Mutations in a minibinder designed against ribosomal protein uL5

The target was large ribosomal subunit protein uL5 from Methanobrevibacter smithii, possibly represented by a single domain.

Target sequence: MNPMNEVQISKATVSIGVGEAGEKLSRAITLLEQMFDQTPVKTFSKVTNPEFGIRKRQPIACKLTLRGEKADKAIEMVLEGINKNIKPTQFDAQGNLSFGIKEHIDIPGMKYNPDIGIFGMNVSVTFEKPGYRIAKRRIQQKKVPAKHRISKEETMKYMEDNFNVNYVTE

The site comprised an exposed strand edge, an adjoining loop and short helix, and a neighbouring sheet surface.

Starting minibinder, 68 residues: MTDEEIRELVEKAKTMSLEEASRYLSERLPKDLPQTFFFFLPGYNLFSRKDKNGKTRYALIEIEYEDQ

The binder's second strand paired with target K42, F44 and K46. Both binder strands met the region around target F52, its first helix reached target K87 and T89, and a loop lay near target S98 and N122. All structures and changes in binding came from computation, not experiment. Each variant was compared with the parent sequence, the best design up to that point.

1. F47V scored about level with the parent sequence. In the binder's first strand, F47 had touched target G17, G19, F52, I54 and I60, whereas valine reached only I54. Binder R49 gained hydrogen bonds to the backbone of target G19 and F52, which may have offset the lost packing. The mutation was not kept.

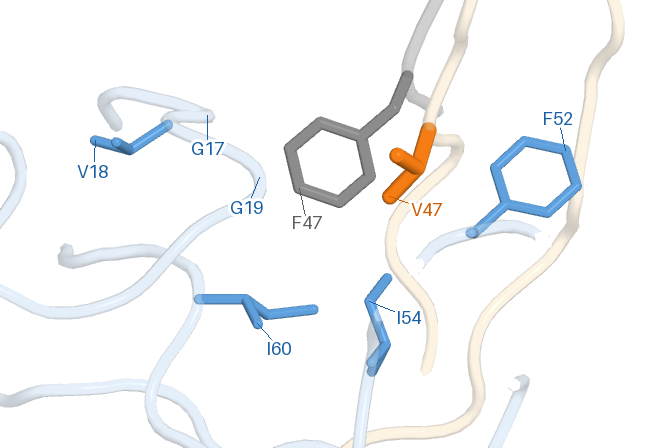
F47V with target G17, G19, F52, I54 and I60, showing the old side chain in gray, the new one in orange and target residues in blue. Only one of the repeated predictions is pictured each time, with dashes for its possible hydrogen bonds; the text counts only contacts that most of the models share.

2. E4D/Q35L was superior by the score and became the parent sequence. Position 4, in the binder's first helix, had no steady target contact with either acid. Loop residue Q35 had rested against target K102, and leucine gave up that contact. The contacts did not explain the gain, and neither mutation could be credited alone.

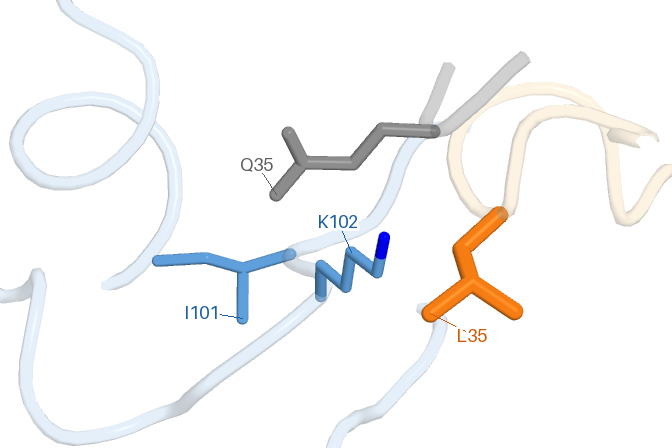
Q35L near target I101 and K102, with the old binder laid onto the new pose.

3. R49Y was far less likely to bind, by the model, and was discarded. In the binder's first strand, R49 had lain against target F52 and formed a salt bridge with target E51. The variant could not be placed reliably on the target. A rigid, neutral ring may have been a poor substitute for a flexible, charged side chain.

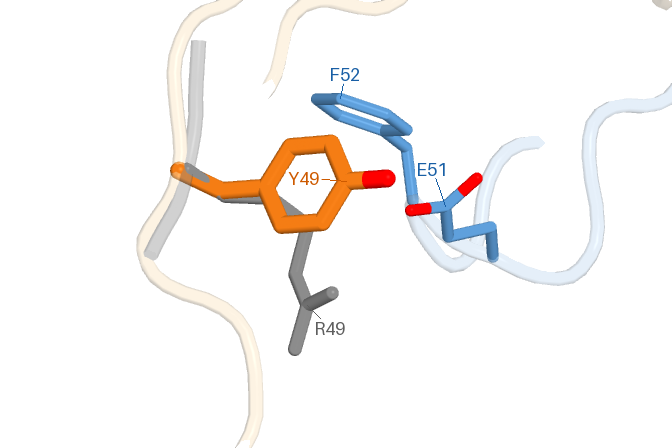
R49Y beside target E51 and F52, with the variant laid onto the earlier design's pose.

4. For R57S, predicted affinity was much lower, and the parent sequence stood. R57, in the binder's second strand, had paired its charge with target E51 and leaned on target F52. Serine only grazed them, so the decline probably reflected the loss of both reach and positive charge.

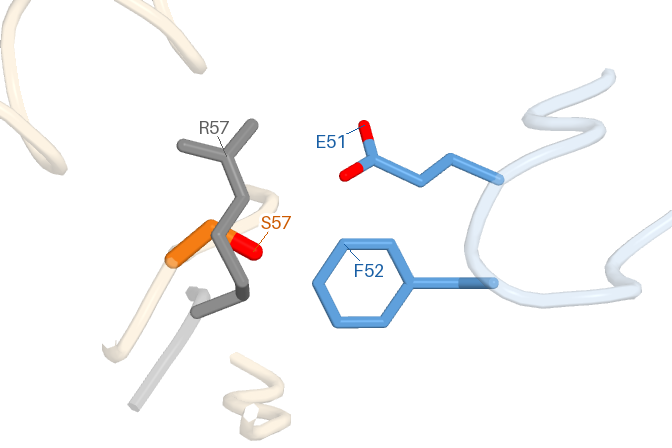
R57S with target E51 and F52.

5. E64P scored far below the parent sequence and was rejected. Binder E64 had made backbone hydrogen bonding with target F44 and touched target K46, but the proline variant had no dependable modelled pose. Proline lacks an amide hydrogen and restricts the backbone, so it likely disrupted the pairing between the strands.

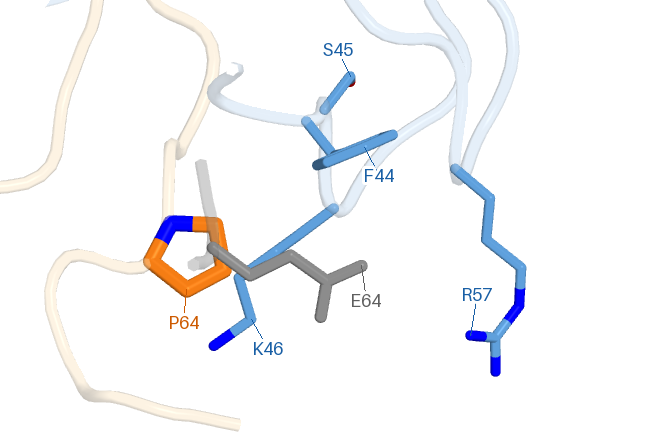
E64P near target F44, S45 and K46, with the variant laid onto the earlier design's pose.

6. F39E/E62S was a poorer predicted binder and was not carried forward. In the binder loop, F39 had formed a backbone hydrogen bond to target S98; glutamate instead hydrogen-bonded to target S15 and touched N122. In the second strand, S62 retained the backbone pairing with target K46 but lost the salt bridge. That loss was a plausible cause, although the mutations were not separated.

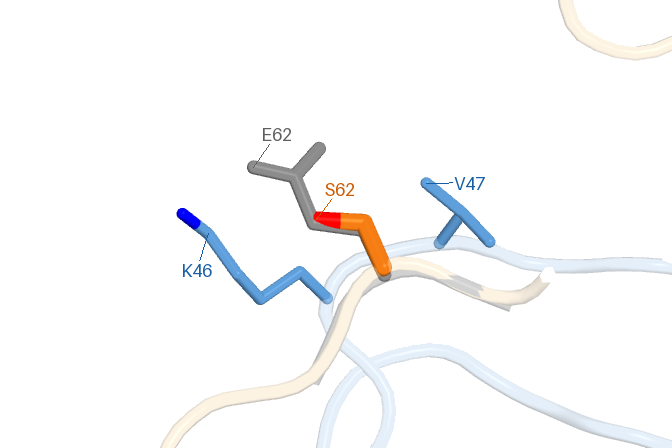
E62S with target K46 and V47.

7. L18Q scored above the parent sequence and replaced it. Leucine, in the binder's second helix, had simply touched target N49. Glutamine added a hydrogen bond to N49 and contact with target V47, while binder S22 also bonded to N49. An amide apparently suited this polar loop residue better. The gain came even though binder R49 lost its salt bridge to target E51.

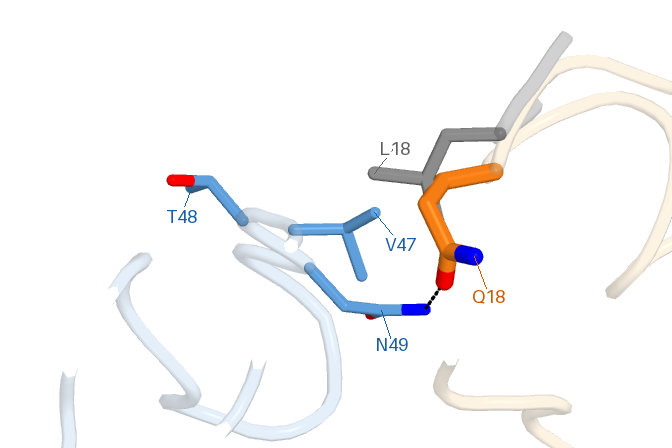
L18Q with target V47, T48 and N49.

8. R57E/E62Y was markedly inferior by the score and was dropped. Binder E57 put a negative charge beside target E51, replacing a salt bridge and losing contact with target F52. Y62 kept the backbone pairing with target K46 and touched V47, but could not form a salt bridge. Given the R57S result, the charge reversal probably contributed, though its share was unknown.

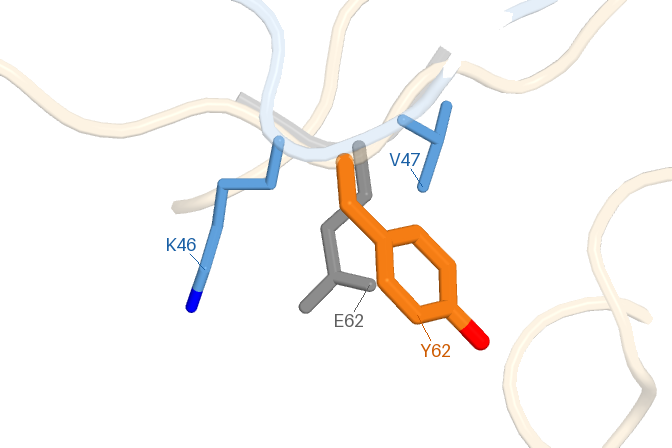
E62Y with target K46 and V47.

9. Q18R gave a much lower predicted affinity, so glutamine was retained. Arginine still touched target V47, but both hydrogen bonds to target N49, from binder positions 18 and 22, disappeared. Binder R57 also lost contact with target F52. The longer, charged side chain may have unsettled the fit around this loop.

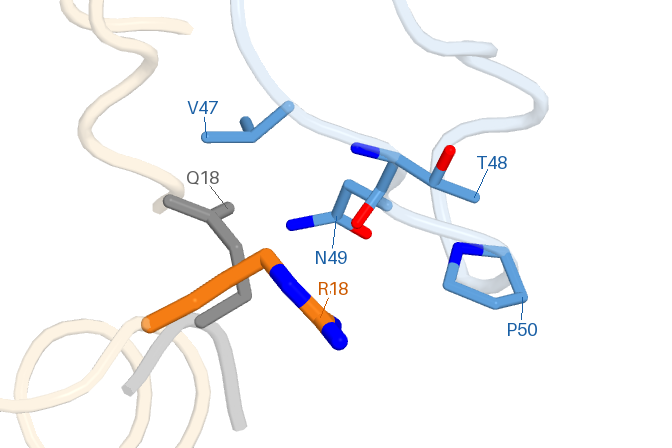
Q18R with target V47, T48, N49 and P50.

10. R49I was a far poorer predicted binder and was set aside. Binder R49 had contacted target F52; isoleucine touched both F52 and E51, but binder R57 came away from F52. The parent sequence already lacked the R49 salt bridge, so its loss was not the cause. Arginine's length or its charge near target E51 may have mattered, although the contacts did not settle this.

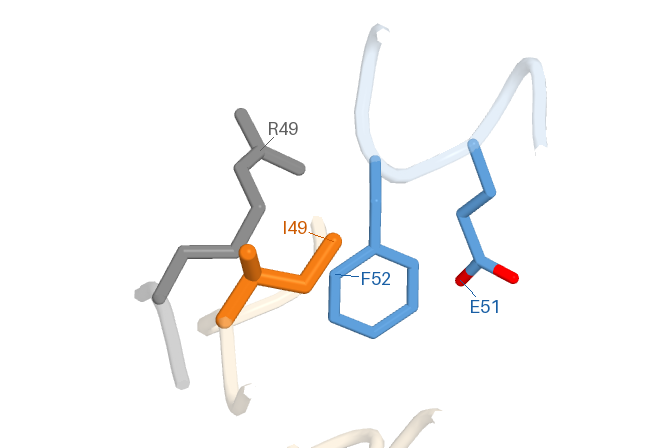
R49I with target E51 and F52.

11. With F38Q the score was essentially unchanged, as was the parent sequence. Binder loop residue F38 had touched target N122 and made a backbone hydrogen bond to target S98. Glutamine lay against target Q90 instead, suggesting that the loop could settle differently at little cost.

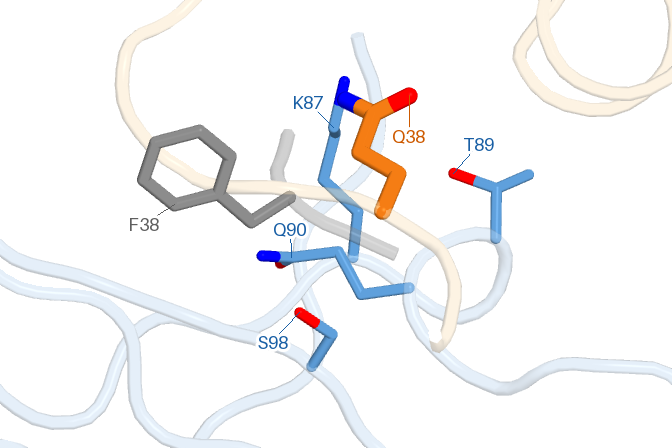
F38Q near target K87, T89, Q90 and S98, with the old binder laid onto the new pose.

12. I63Y was about as likely to bind, by the model, and was not adopted. In the binder's second strand, I63 had touched target T43 and F44, while tyrosine held only T43. Binder Y65 gained contact with target V41 and a hydrogen bond to target K63. The larger ring seemed to be accommodated without net benefit.

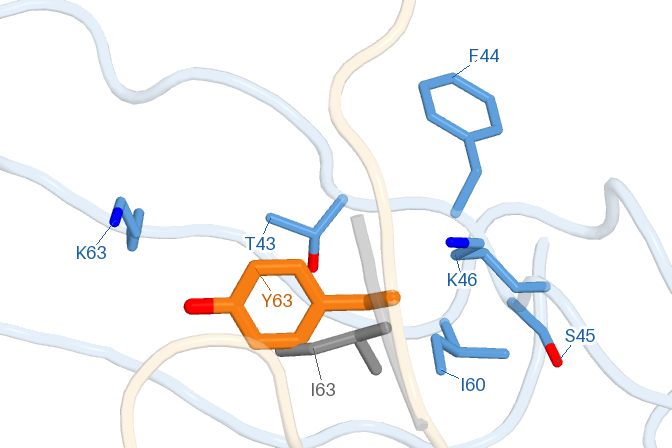
I63Y with target T43, F44, I60 and K63.

13. S22T/I63V was a better predicted binder and became the parent sequence. T22, in the binder's second helix, preserved the hydrogen bond to target N49, and V63 preserved the contacts with target T43 and F44. Binder R7 newly touched target D92. These small differences did not clearly explain the gain or assign it to either mutation.

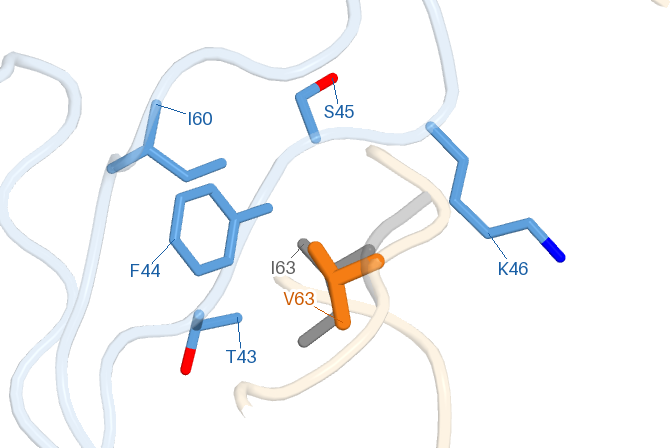
I63V with target T43, F44, S45 and I60.

14. R49L/Q68F scored well below the parent sequence, a large decline, and was rejected. Binder L49 still touched target F52, and terminal F68 settled against target V41, which glutamine had only brushed. However, binder F47 lost target F52 and I54, T22 lost its bond to target N49, and binder D51 approached the like-charged target E51. This agreed with the other replacements of R49, although Q68F might also have contributed.

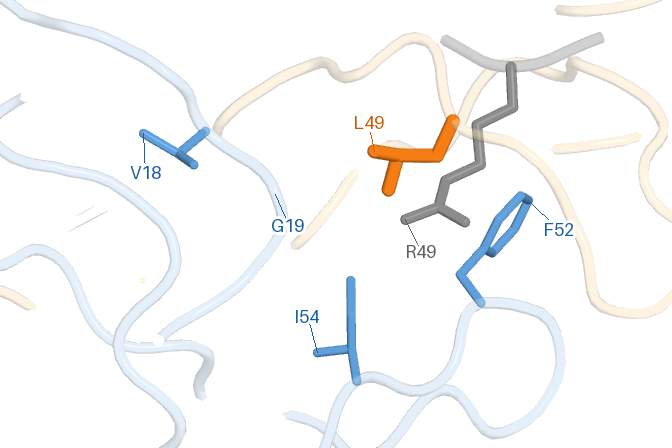
R49L with target V18, G19, F52 and I54.

15. F40W left predicted affinity about the same and was not kept. Binder loop residue F40 had rested on target S124, and tryptophan extended the contact to target T13. Extra aromatic area apparently offered little on this polar part of the sheet.

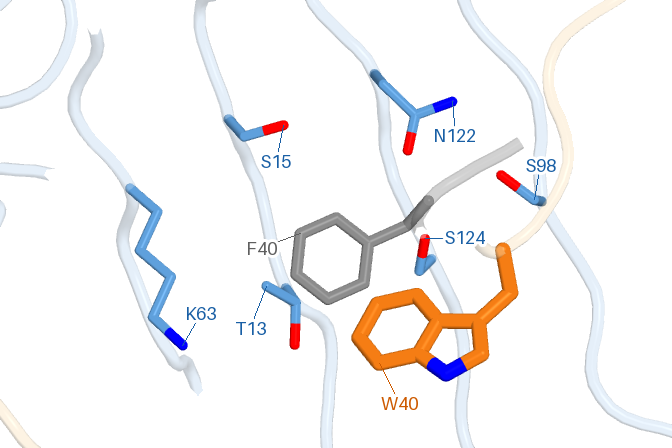
F40W with target T13 and S124.

16. By the score, T22I/V63D was greatly inferior, and the parent sequence remained. Binder I22 lacked the hydroxyl that had bonded to target N49 and made no steady contact. Binder D63 gained a hydrogen bond to target T43 and a salt bridge with target K63, but lost F44, while binder E66 lost its backbone bonds to target K42. Aspartate favors strands poorly and may have loosened the pairing, but either mutation could have been responsible.

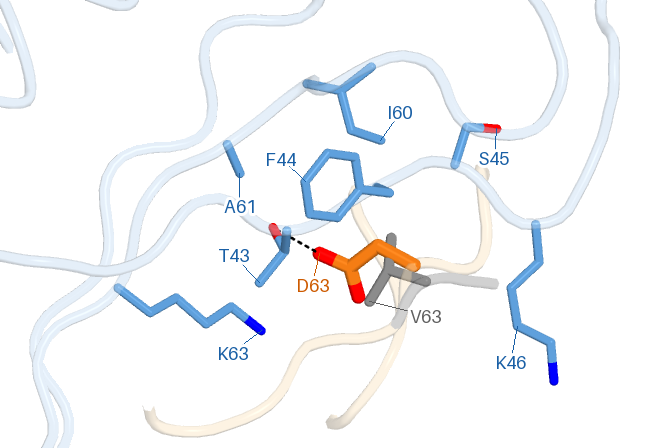
V63D with target T43, F44, I60 and K63.

17. T2S/F38P scored on a par with the parent sequence and was not retained. Binder position 2 stayed clear of the target. P38 exchanged the links to target S98 and N122 for contact with Q90, much as glutamine had. Proline was thus tolerated in this loop, unlike in the paired strand.

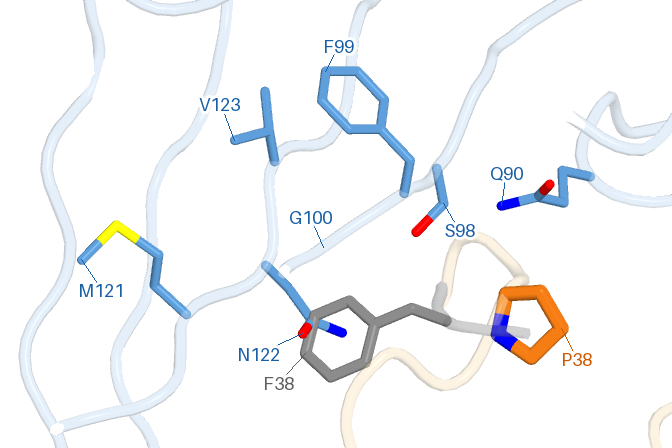
F38P with target Q90, S98 and N122.

18. P34D/F39D was neither a better nor a poorer predicted binder and was not adopted. In the binder loop, D34 reached target K102, which proline had not contacted. F39 had only skimmed target S98, N122 and S124, and aspartate sat just as loosely near S15, I16, G17 and N122. The result again suggested a permissive loop.

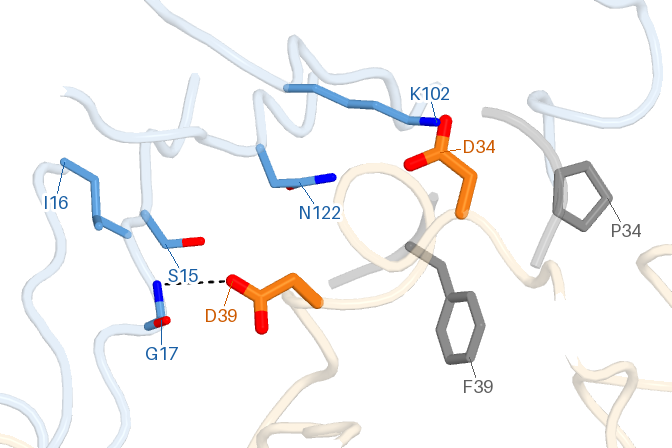
P34D/F39D near target S15, I16, G17, K102 and N122, with the old binder laid onto the new pose.

The best design was variant 13, carrying E4D/L18Q/S22T/Q35L/I63V. It scored far above the starting design, and its interface was predicted with confidence.

Final sequence: MTDDEIRELVEKAKTMSQEEATRYLSERLPKDLPLTFFFFLPGYNLFSRKDKNGKTRYALIEVEYEDQ

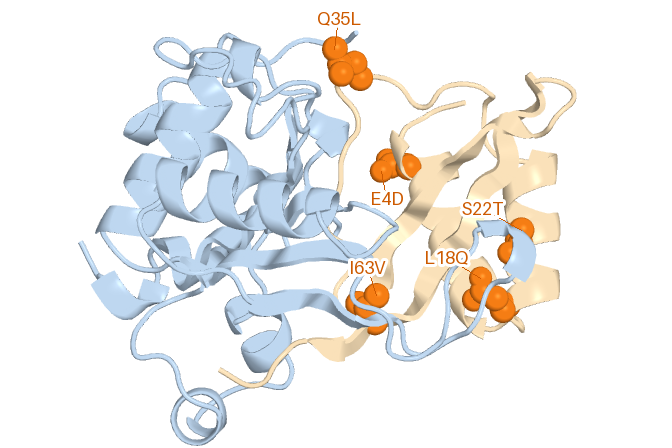
The final complex, with the target in pale blue, the binder in pale orange and side chains that differ from the start as orange spheres.

The predictions favored a binder strand paired through positions 62, 64 and 66 with target K46, F44 and K42. Proline at 64 should be avoided. Glutamate at 62 supplied a salt bridge, and valine at 63 suited the strand, although the variants that altered them mostly carried a second mutation. Around target E51 and F52, the model favored arginine at both binder positions 49 and 57. Every variant with a hydrophobic or aromatic residue at 49, or serine or glutamate at 57, scored far lower.

At target N49, neutral hydrogen-bonding side chains were favored: glutamine rather than leucine or arginine at binder position 18, and probably a small hydroxyl-bearing residue at 22. Binder F47 covered the patch around target I54 but could be reduced to valine without a clear penalty. The binder loop at 34–40 accepted varied chemistry, and added bulk at 40 brought no predicted gain.